The starting design is an 88-residue minibinder set against an Spx/MgsR family RNA polymerase-binding regulatory protein from Lactococcus.

Target: MSDEVIKVYYSVGRKSATVRKLEKWFQMHQMEYQLLTFGSLTQKELLNILYLTDQGFSDIIRSKIKNPSLNKLLNQAIDKYTVPEMLDFLLEHHYLLKSPIAIKDHKLQIGYNEEELRQFIHRERRIVEQRYHFSQ

Starting design: MSEYAEYLEAQIERLLEQDSDEESPVYFPYKDELGNERVFVVIISPKELRKLIKKAESEDHDSEEEMFERLFELFSEYQEEQVEDDDD

In silico complex, binder last:
Amino acid sequence: MSDEVIKVYYSVGRKSATVRKLEKWFQMHQMEYQLLTFGSLTQKELLNILYLTDQGFSDIIRSKIKNPSLNKLLNQAIDKYTVPEMLDFLLEHHYLLKSPIAIKDHKLQIGYNEEELRQFIHRERRIVEQRYHFSQ
Amino acid sequence: MSEYAEYLEAQIERLLEQDSDEESPVYFPYKDELGNERVFVVIISPKELRKLIKKAESEDHDSEEEMFERLFELFSEYQEEQVEDDDD
Repeated sequence: MSDEVIKVYYSVGRKSATVRKLEKWFQMHQMEYQLLTFGSLTQKELLNILYLTDQGFSDIIRSKIKNPSLNKLLNQAIDKYTVPEMLDFLLEHHYLLKSPIAIKDHKLQIGYNEEELRQFIHRERRIVEQRYHFSQ
Repeated sequence: MSEYAEYLEAQIERLLEQDSDEESPVYFPYKDELGNERVFVVIISPKELRKLIKKAESEDHDSEEEMFERLFELFSEYQEEQVEDDDD
């Protein structure tokens, strides 16, 4: 199985400033990535993302929802659904997912954080960077 | 016209005939990468729905496929406005 490029999933309706910052970071570090919309997510991929989170669904669901009907629908789903049902619900309402989500192998980044993004740098490359900083 | 476009149009007609301006779901069908039929759901009022339909209709489209894709974009943008970004 070949190693895949970093997949960056983002919200269909808007390519945010955060998505652009993430792209710039990957480009600056000469990393390949593929932009994909949440419309291309499968249940298997979303389950894999969920598995990689620290706190489960709360890590990937947007914390602020302006629309009262959506907020009520989400709260009912959280209260009622099994994991598979919740995955299907989020695939139908993928605008409820935090954006962007970057994933490769067992590495996951939600949103933009320079310190956390270092996880995508190859282990050998990170070791060289540490030695360079100490010798300067 | 594709079955998906006909399904969407029928939903829109039923929603726009209602006397209520309560928000209701509109179901956008698509197939995922595994070939499974999925829906994308937009919660929208008839008033806002009319705005999006009117905007799409006011634009030139070369095909029904382009019209359907444009509606998908408009609905997606609308629904994104109903949520907020968590991080910058």

The binder's second strand lies along the target's helical stretch from Glu92 to Tyr95, tied to it by backbone hydrogen bonds. Its third helix runs past the target's Ser11 to Gly13 loop and Tyr95, then gives way to an acidic tail that follows the target's largely basic loop from Arg62 to Asn67. Every structure here, and every verdict on binding, comes from computation rather than experiment.

## Mutant 1: V41N and E84Y

The binder's Val41 sits against the target's Glu92 and His93, while its Glu84 lies along the target's Lys64 and Lys66. Together, these changes are predicted to weaken binding. The mutant has no reliable placement on the target, and neither change can be blamed alone.

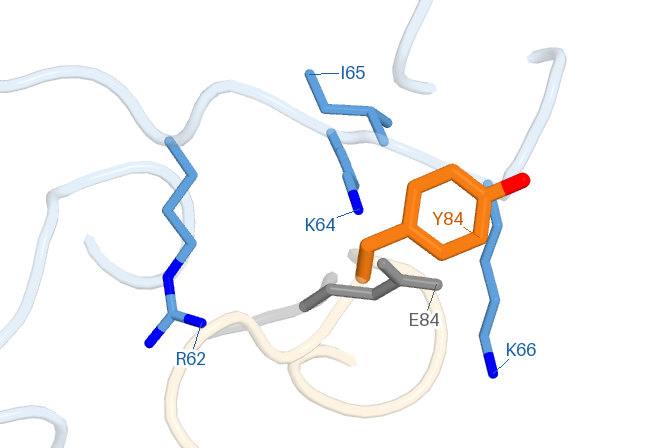
E84Y near the target's Arg62, Lys64 and Lys66, with the old side chain gray, the new one orange and target residues blue. Dashes in these pictures mark polar contacts in a single prediction; the discussion ignores those that don't recur across predictions.

## Mutant 2: V83P

Val83, at the start of the binder's tail, rests on the target's Arg62 and Ile65. With proline there, the predicted grip loosens, and the binding geometry becomes uncertain. Proline restricts the backbone and lacks an amide hydrogen, which may suit a tail that hydrogen-bonds through its main chain poorly.

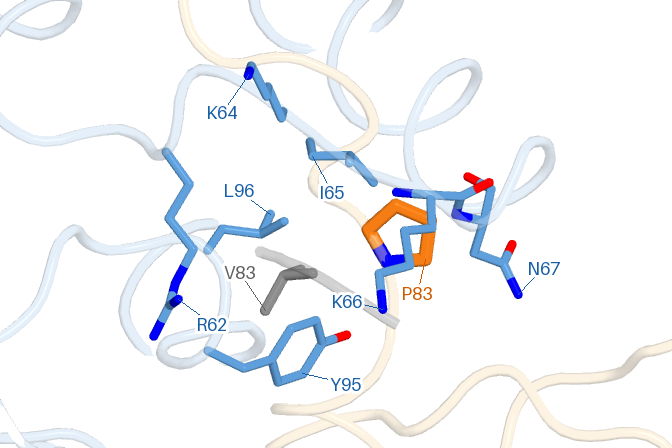
V83P laid onto the earlier design's pose, near the target's Arg62, Ile65 and Lys66.

## Mutant 3: V41A

Val41 touches the target's Glu92 and His93, and its backbone hydrogen-bonds to Glu92 and Tyr95. The computed effect of alanine is favorable, and this becomes the running best. The backbone bonds survive while the side-chain contacts fall away. I suspect that a smaller side chain lets the strand settle more comfortably against the target.

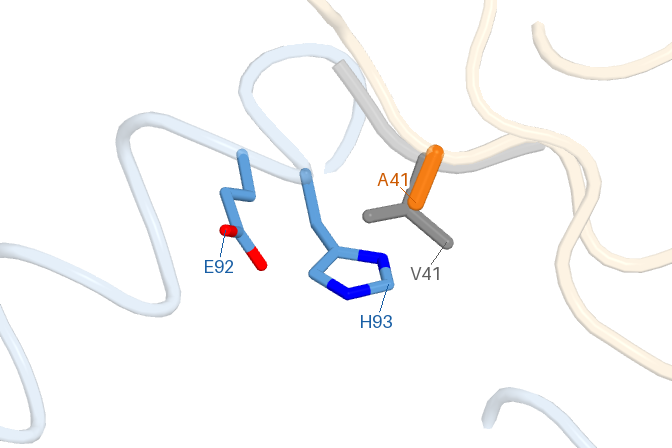
V41A beside the target's Glu92 and His93.

## Mutant 4: E23N

Glu23, in a binder loop, hydrogen-bonds to the target's Asn67 and Ser69. With E23N, predicted affinity stays about where it was, so the change is not kept. Asparagine lies against Ser69 and still bonds to it, but lets go of Asn67. Apparently neither that bond nor the negative charge matters much.

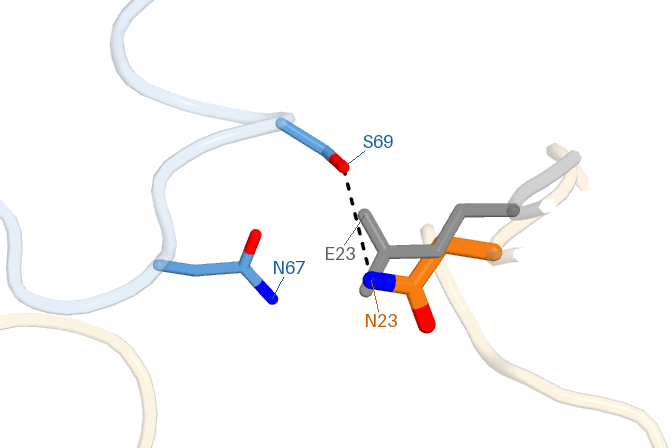
E23N beside the target's Asn67 and Ser69.

## Mutant 5: A41W

The binder's Ala41 holds the target's Glu92 and Tyr95 through its backbone. Tryptophan here is predicted to weaken binding sharply, and no credible complex emerges. An indole ring probably cannot fit where the two main chains come so close.

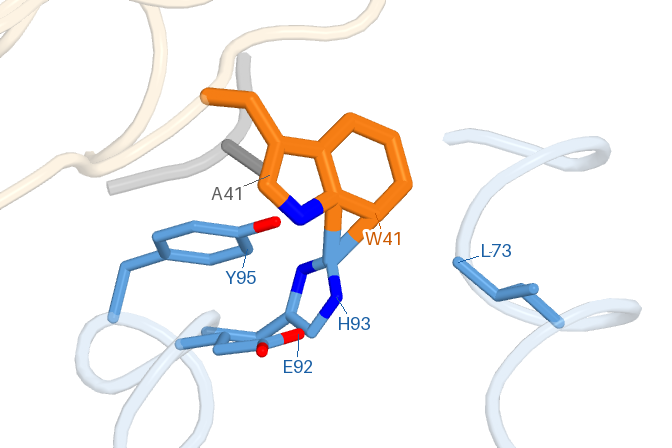
A41W among the target's Leu73, Glu92, His93 and Tyr95.

## Mutant 6: R38H and E80V

The binder's Arg38 hydrogen-bonds to the backbone of the target's Gly39 and Leu41. Its Glu80 bonds to the target's Ser11 and forms a salt bridge with Arg62. The modelled grip of this mutant loosens greatly, leaving its position in doubt. Histidine lacks arginine's reach and valine has no polar side chain, but their effects cannot be separated.

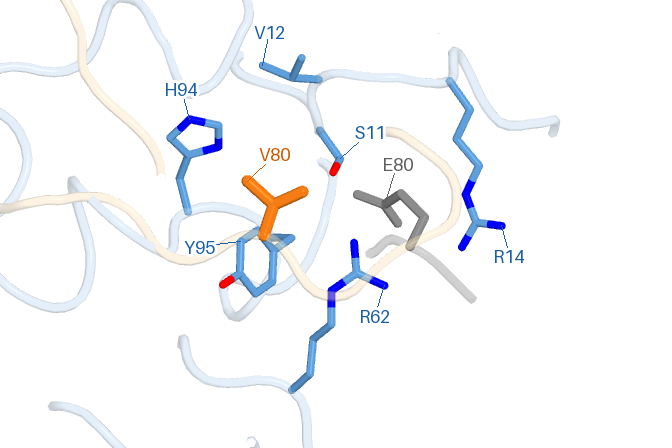
E80V laid onto the earlier design's pose, near the target's Ser11, Arg14 and Arg62.

## Mutant 7: L34Q and E84W

The binder's Leu34 only grazes the target's Ser40, whereas Glu84 lies along the target's Lys64 and Lys66, with backbone bonds to Arg62 and Lys64. The predicted effect is unfavorable, with no dependable binding mode. An aromatic residue at 84 has now twice accompanied a loss, though each time alongside another change.

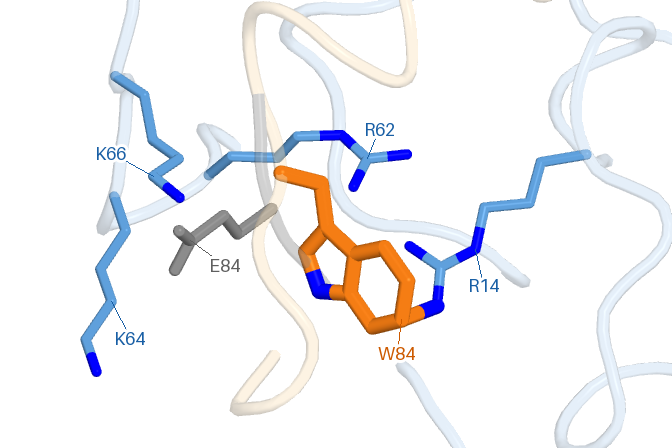
E84W near the target's Arg14, Arg62, Lys64 and Lys66.

## Mutant 8: E80M and D85H

The binder's Glu80 and Asp85 both form salt bridges with the target's Arg62, and Glu80 also bonds to Ser11. With both replaced, computed affinity holds roughly steady, and the running best stands. Met80 lies against the target's Ser11, Arg14 and Tyr95, and His85 hydrogen-bonds to Arg14, while the binder's Asp86 loses its hold on the target's Ser63 and Lys98. The new contacts may offset the lost ones, so these salt bridges look replaceable.

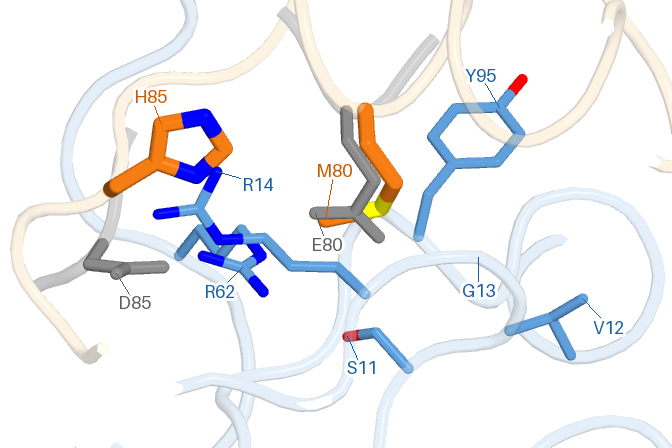
E80M and D85H near the target's Ser11, Arg14, Arg62 and Tyr95.

## Mutant 9: E81Q

Glu81, on the binder's third helix, merely brushes the target's Lys66. Glutamine is predicted to leave binding essentially unchanged and is not kept. It is just as peripheral, so the charge probably contributes little. A hydrogen bond appears elsewhere, from the binder's Tyr30 to the target's Gly39 backbone, without evident benefit.

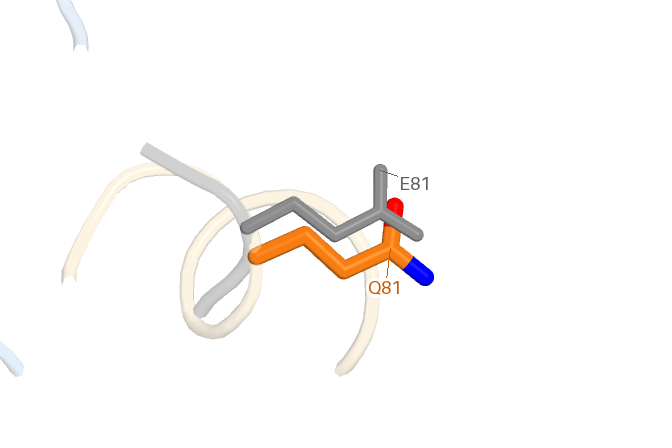
E81Q, with no target residue close enough to be drawn.

## Mutant 10: I43L and E81Y

Ile43, on the binder's second strand, sits at the fringe of a target patch that includes Leu70, Leu73 and Tyr95, and Glu81 skims the target's Lys66. The predicted grip loosens, and the mutant finds no convincing seat. Such faint original contacts do not explain the loss or say which change causes it.

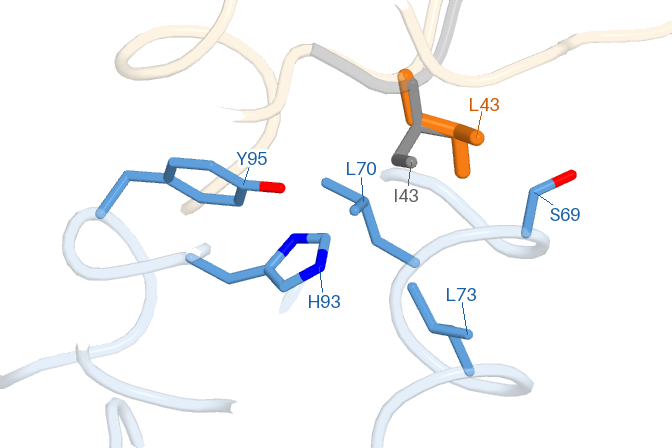
I43L near the target's Leu70, Leu73, His93 and Tyr95.

## Mutant 11: A41R

Ala41 again supplies the binder's backbone bonds to the target's Glu92 and Tyr95. The computed effect of arginine is strongly unfavorable, and the complex cannot be modelled with confidence. One might expect a salt bridge to Glu92, but, as with tryptophan, lack of room is the likelier story.

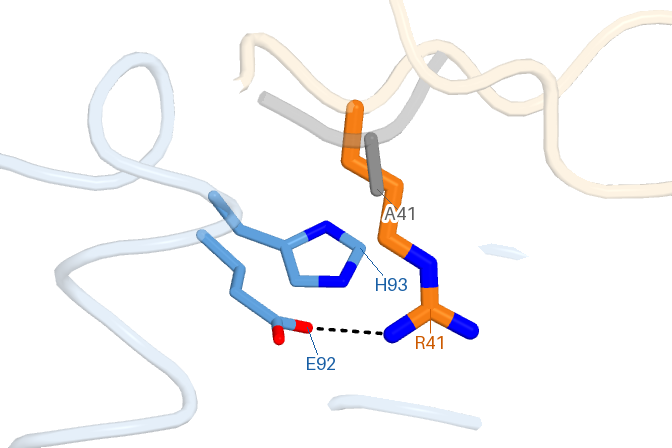
A41R beside the target's Glu92 and His93.

## Mutant 12: Q79M

Gln79, on the binder's third helix, leans against the target's Tyr95 and hydrogen-bonds to it. With Q79M, predicted affinity rises markedly, and the change joins V41A in the running best. Methionine gives up the hydrogen bond but stays against the tyrosine. A flexible nonpolar side chain probably suits the aromatic ring and nearby Leu70 better than an amide, which is costly to strip of water. Further off, the binder's Glu23, Tyr30 and Asp87 gain contacts with the target's Ser69, Gly39 and Thr18, respectively.

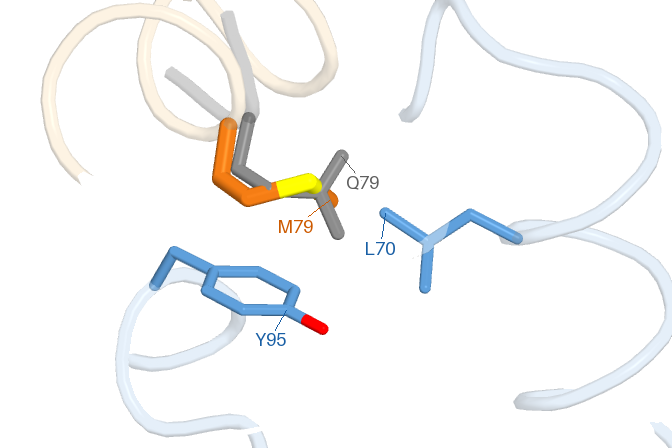
Q79M beside the target's Leu70 and Tyr95.

## Mutant 13: E84G

In the running best, the binder's Glu84 rests against the target's Lys66. Glycine is predicted to leave binding about the same and is not adopted. Its backbone bonds to the target's Arg62, and the main-chain bond to Lys66 shifts from the binder's Gln82 to Val83. The tail seems able to rearrange and manage without this side chain.

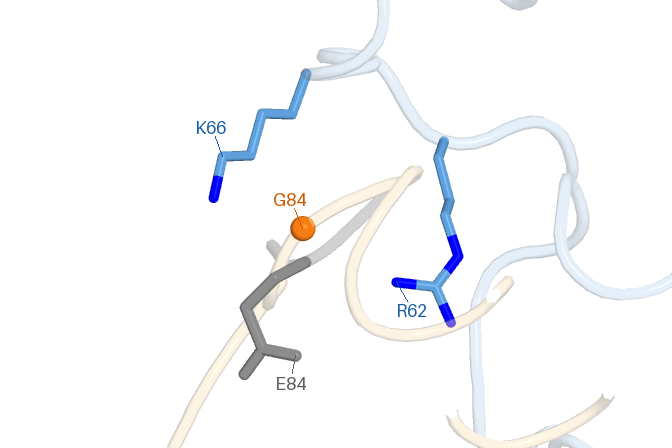
E84G near the target's Arg62 and Lys66.

## Mutant 14: L34F

The binder's Leu34 now makes only glancing contact with the target's Thr42. With phenylalanine, the modelled grip neither tightens nor loosens appreciably, so leucine stays. The ring just skirts the target's Ser40, and this polar edge seems to offer it little to bury against.

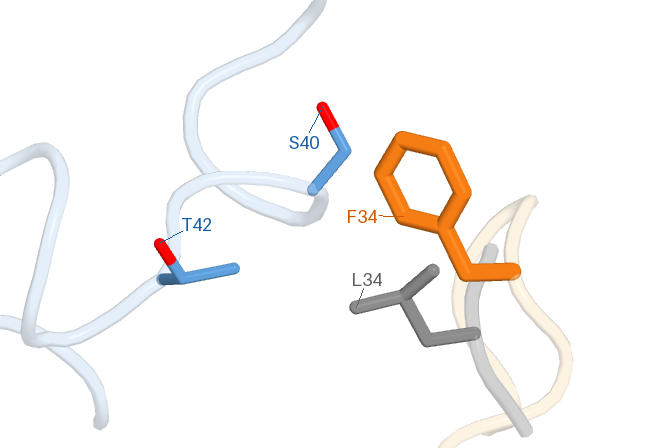
L34F near the target's Ser40 and Thr42.

## Mutant 15: A41M and E84Q

The binder's Ala41 makes its usual backbone bonds and now touches the target's His93, while Glu84 rests on the target's Lys66. The predicted effect of the pair is strongly unfavorable. Yet Met41 keeps the backbone bonds and reaches the target's Leu73, and Gln84 pairs its backbone with Lys64. Elsewhere some contacts form, while the binder's Tyr30 leaves the target's Gly39. The contacts alone do not explain the drop. Earlier mutants make bulk at 41 my suspect, though this one does not isolate it.

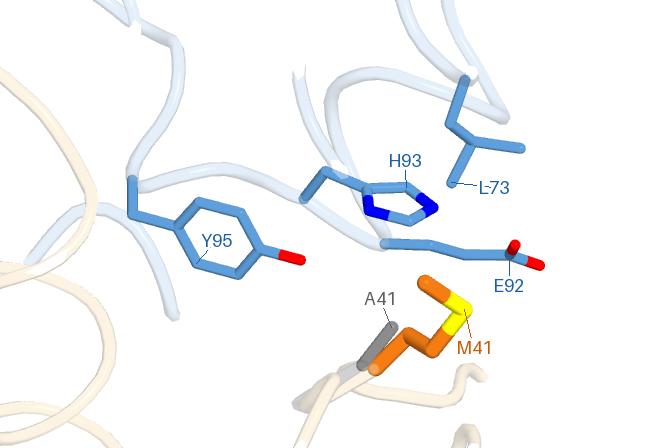
A41M among the target's Leu73, Glu92, His93 and Tyr95.

## Mutant 16: V83Y

The binder's Val83 nestles against the target's Arg62 and Ile65. With tyrosine, computed affinity falls steeply. The new residue keeps both contacts and even hydrogen-bonds to Arg62, but the binder's Tyr30, Val39 and Asp87 lose their contacts with the target's Gly39, Glu92 and Thr18. Accommodating the ring may shift the binder at the expense of distant parts of the interface.

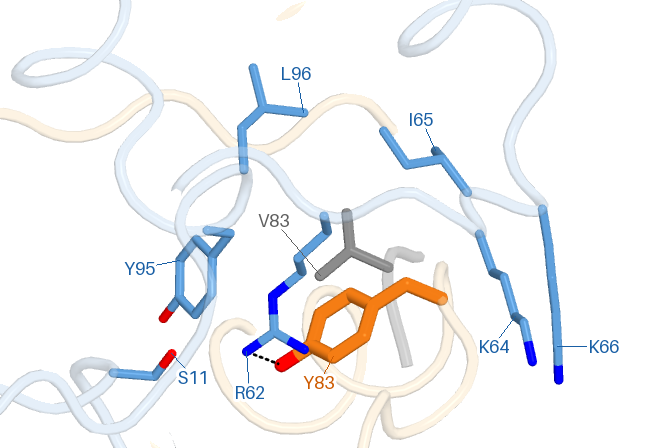
V83Y near the target's Arg62, Ile65 and Tyr95.

## Mutant 17: E80W and Q82W

The binder's Glu80 engages the target's Ser11, Arg14 and Arg62. Its Gln82 pairs through the backbone with the target's Lys66 and Asn67, and also hydrogen-bonds to Asn67. The double change is predicted to weaken binding severely, with no trustworthy arrangement of the chains. Crowding at the end of the helix is plausible, but either tryptophan could be responsible.

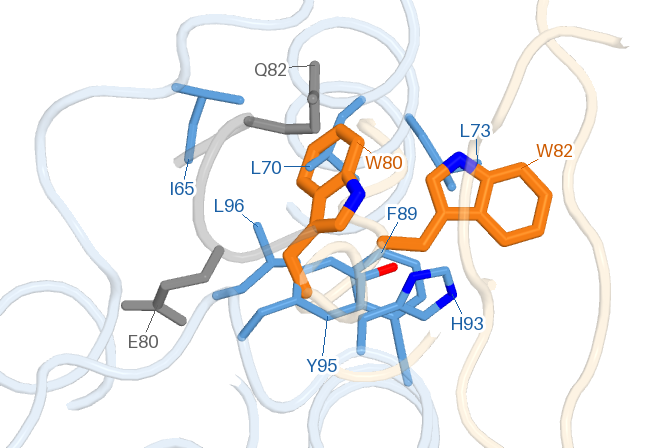
E80W and Q82W laid onto the earlier design's pose, near the target's Ile65, Leu70, Leu73 and Tyr95.

## Mutant 18: D32N and E80N

Asp32, on the binder's first strand, hardly reaches the target's Gly39, and Glu80 still contacts the target's Ser11, Arg14 and Arg62. The predicted grip tightens, and both changes enter the running best. Asn32 settles against Gly39 and hydrogen-bonds to its backbone, a contact the binder's Tyr30 gives up. Asn80 trades the Ser11 bond and the salt bridge for hydrogen bonds to the target's Val12 backbone and, through its own backbone, to Arg14. An amide can donate to backbone carbonyls as a carboxylate cannot, which may help at both sites, but neither change earns the credit alone.

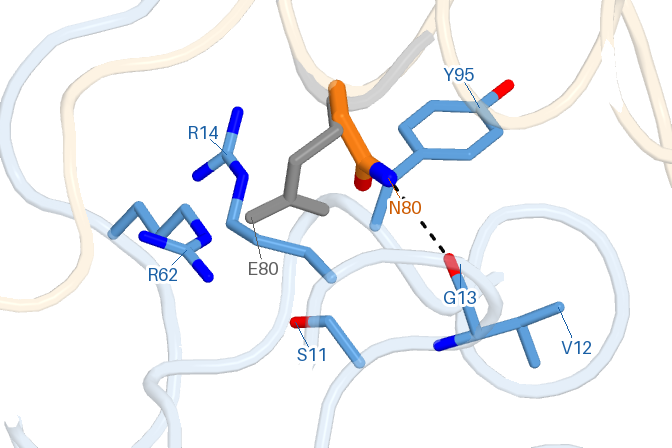
E80N near the target's Ser11, Val12, Arg14 and Arg62.

## What the target asks of a binder

The best design overall carries D32N, V41A, Q79M and E80N. It is predicted to bind far better than the starting design, with a confidently modelled interface.

Final design: MSEYAEYLEAQIERLLEQDSDEESPVYFPYKNELGNERVFAVIISPKELRKLIKKAESEDHDSEEEMFERLFELFSEYMNEQVEDDDD

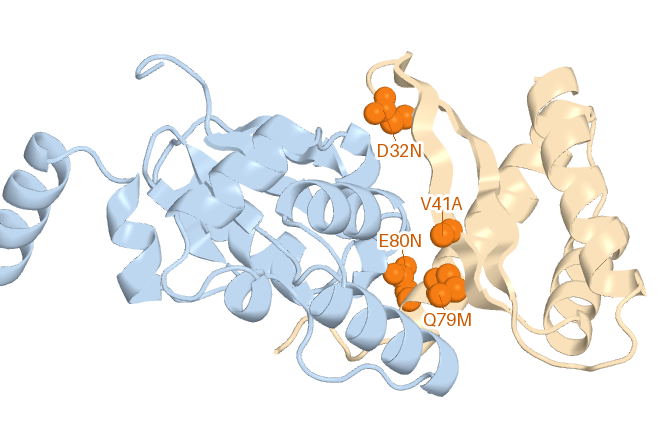
The whole final complex, with the target pale blue, the binder pale orange and side chains that differ from the start as orange spheres.

The predictions favor a binder whose second strand comes close to the target's Glu92 to Tyr95 stretch, with a small side chain at 41. Alanine does best there, and every larger residue tried does worse, alone or in a pair. Around the target's Tyr95 they favor nonpolar contact, above all methionine at binder position 79, accompanied by the unchanged Phe40.

At the target's Val12 to Arg14 loop and at Gly39, the predictions favor the pair of asparagines at binder positions 80 and 32, which bond to the target's backbone. Along the target's Arg62 to Asn67 loop, the binder's Gln82 and Glu84 supply main-chain bonds, and compact Val83 is preferred to proline or tyrosine. The final tail also bridges the target's Arg14 and Arg62 through Asp86, although the individual charges at binder positions 23, 81 and 84 appear dispensable.

The main things to avoid are bulk at 41 and 83 and proline at 83. Aromatic residues at 80, 81, 82 and 84 deserve caution too, though they were tried only in pairs. On this target, an added contact is no guarantee of better predicted binding, and a lost hydrogen bond can be worth trading for a better-matched side chain.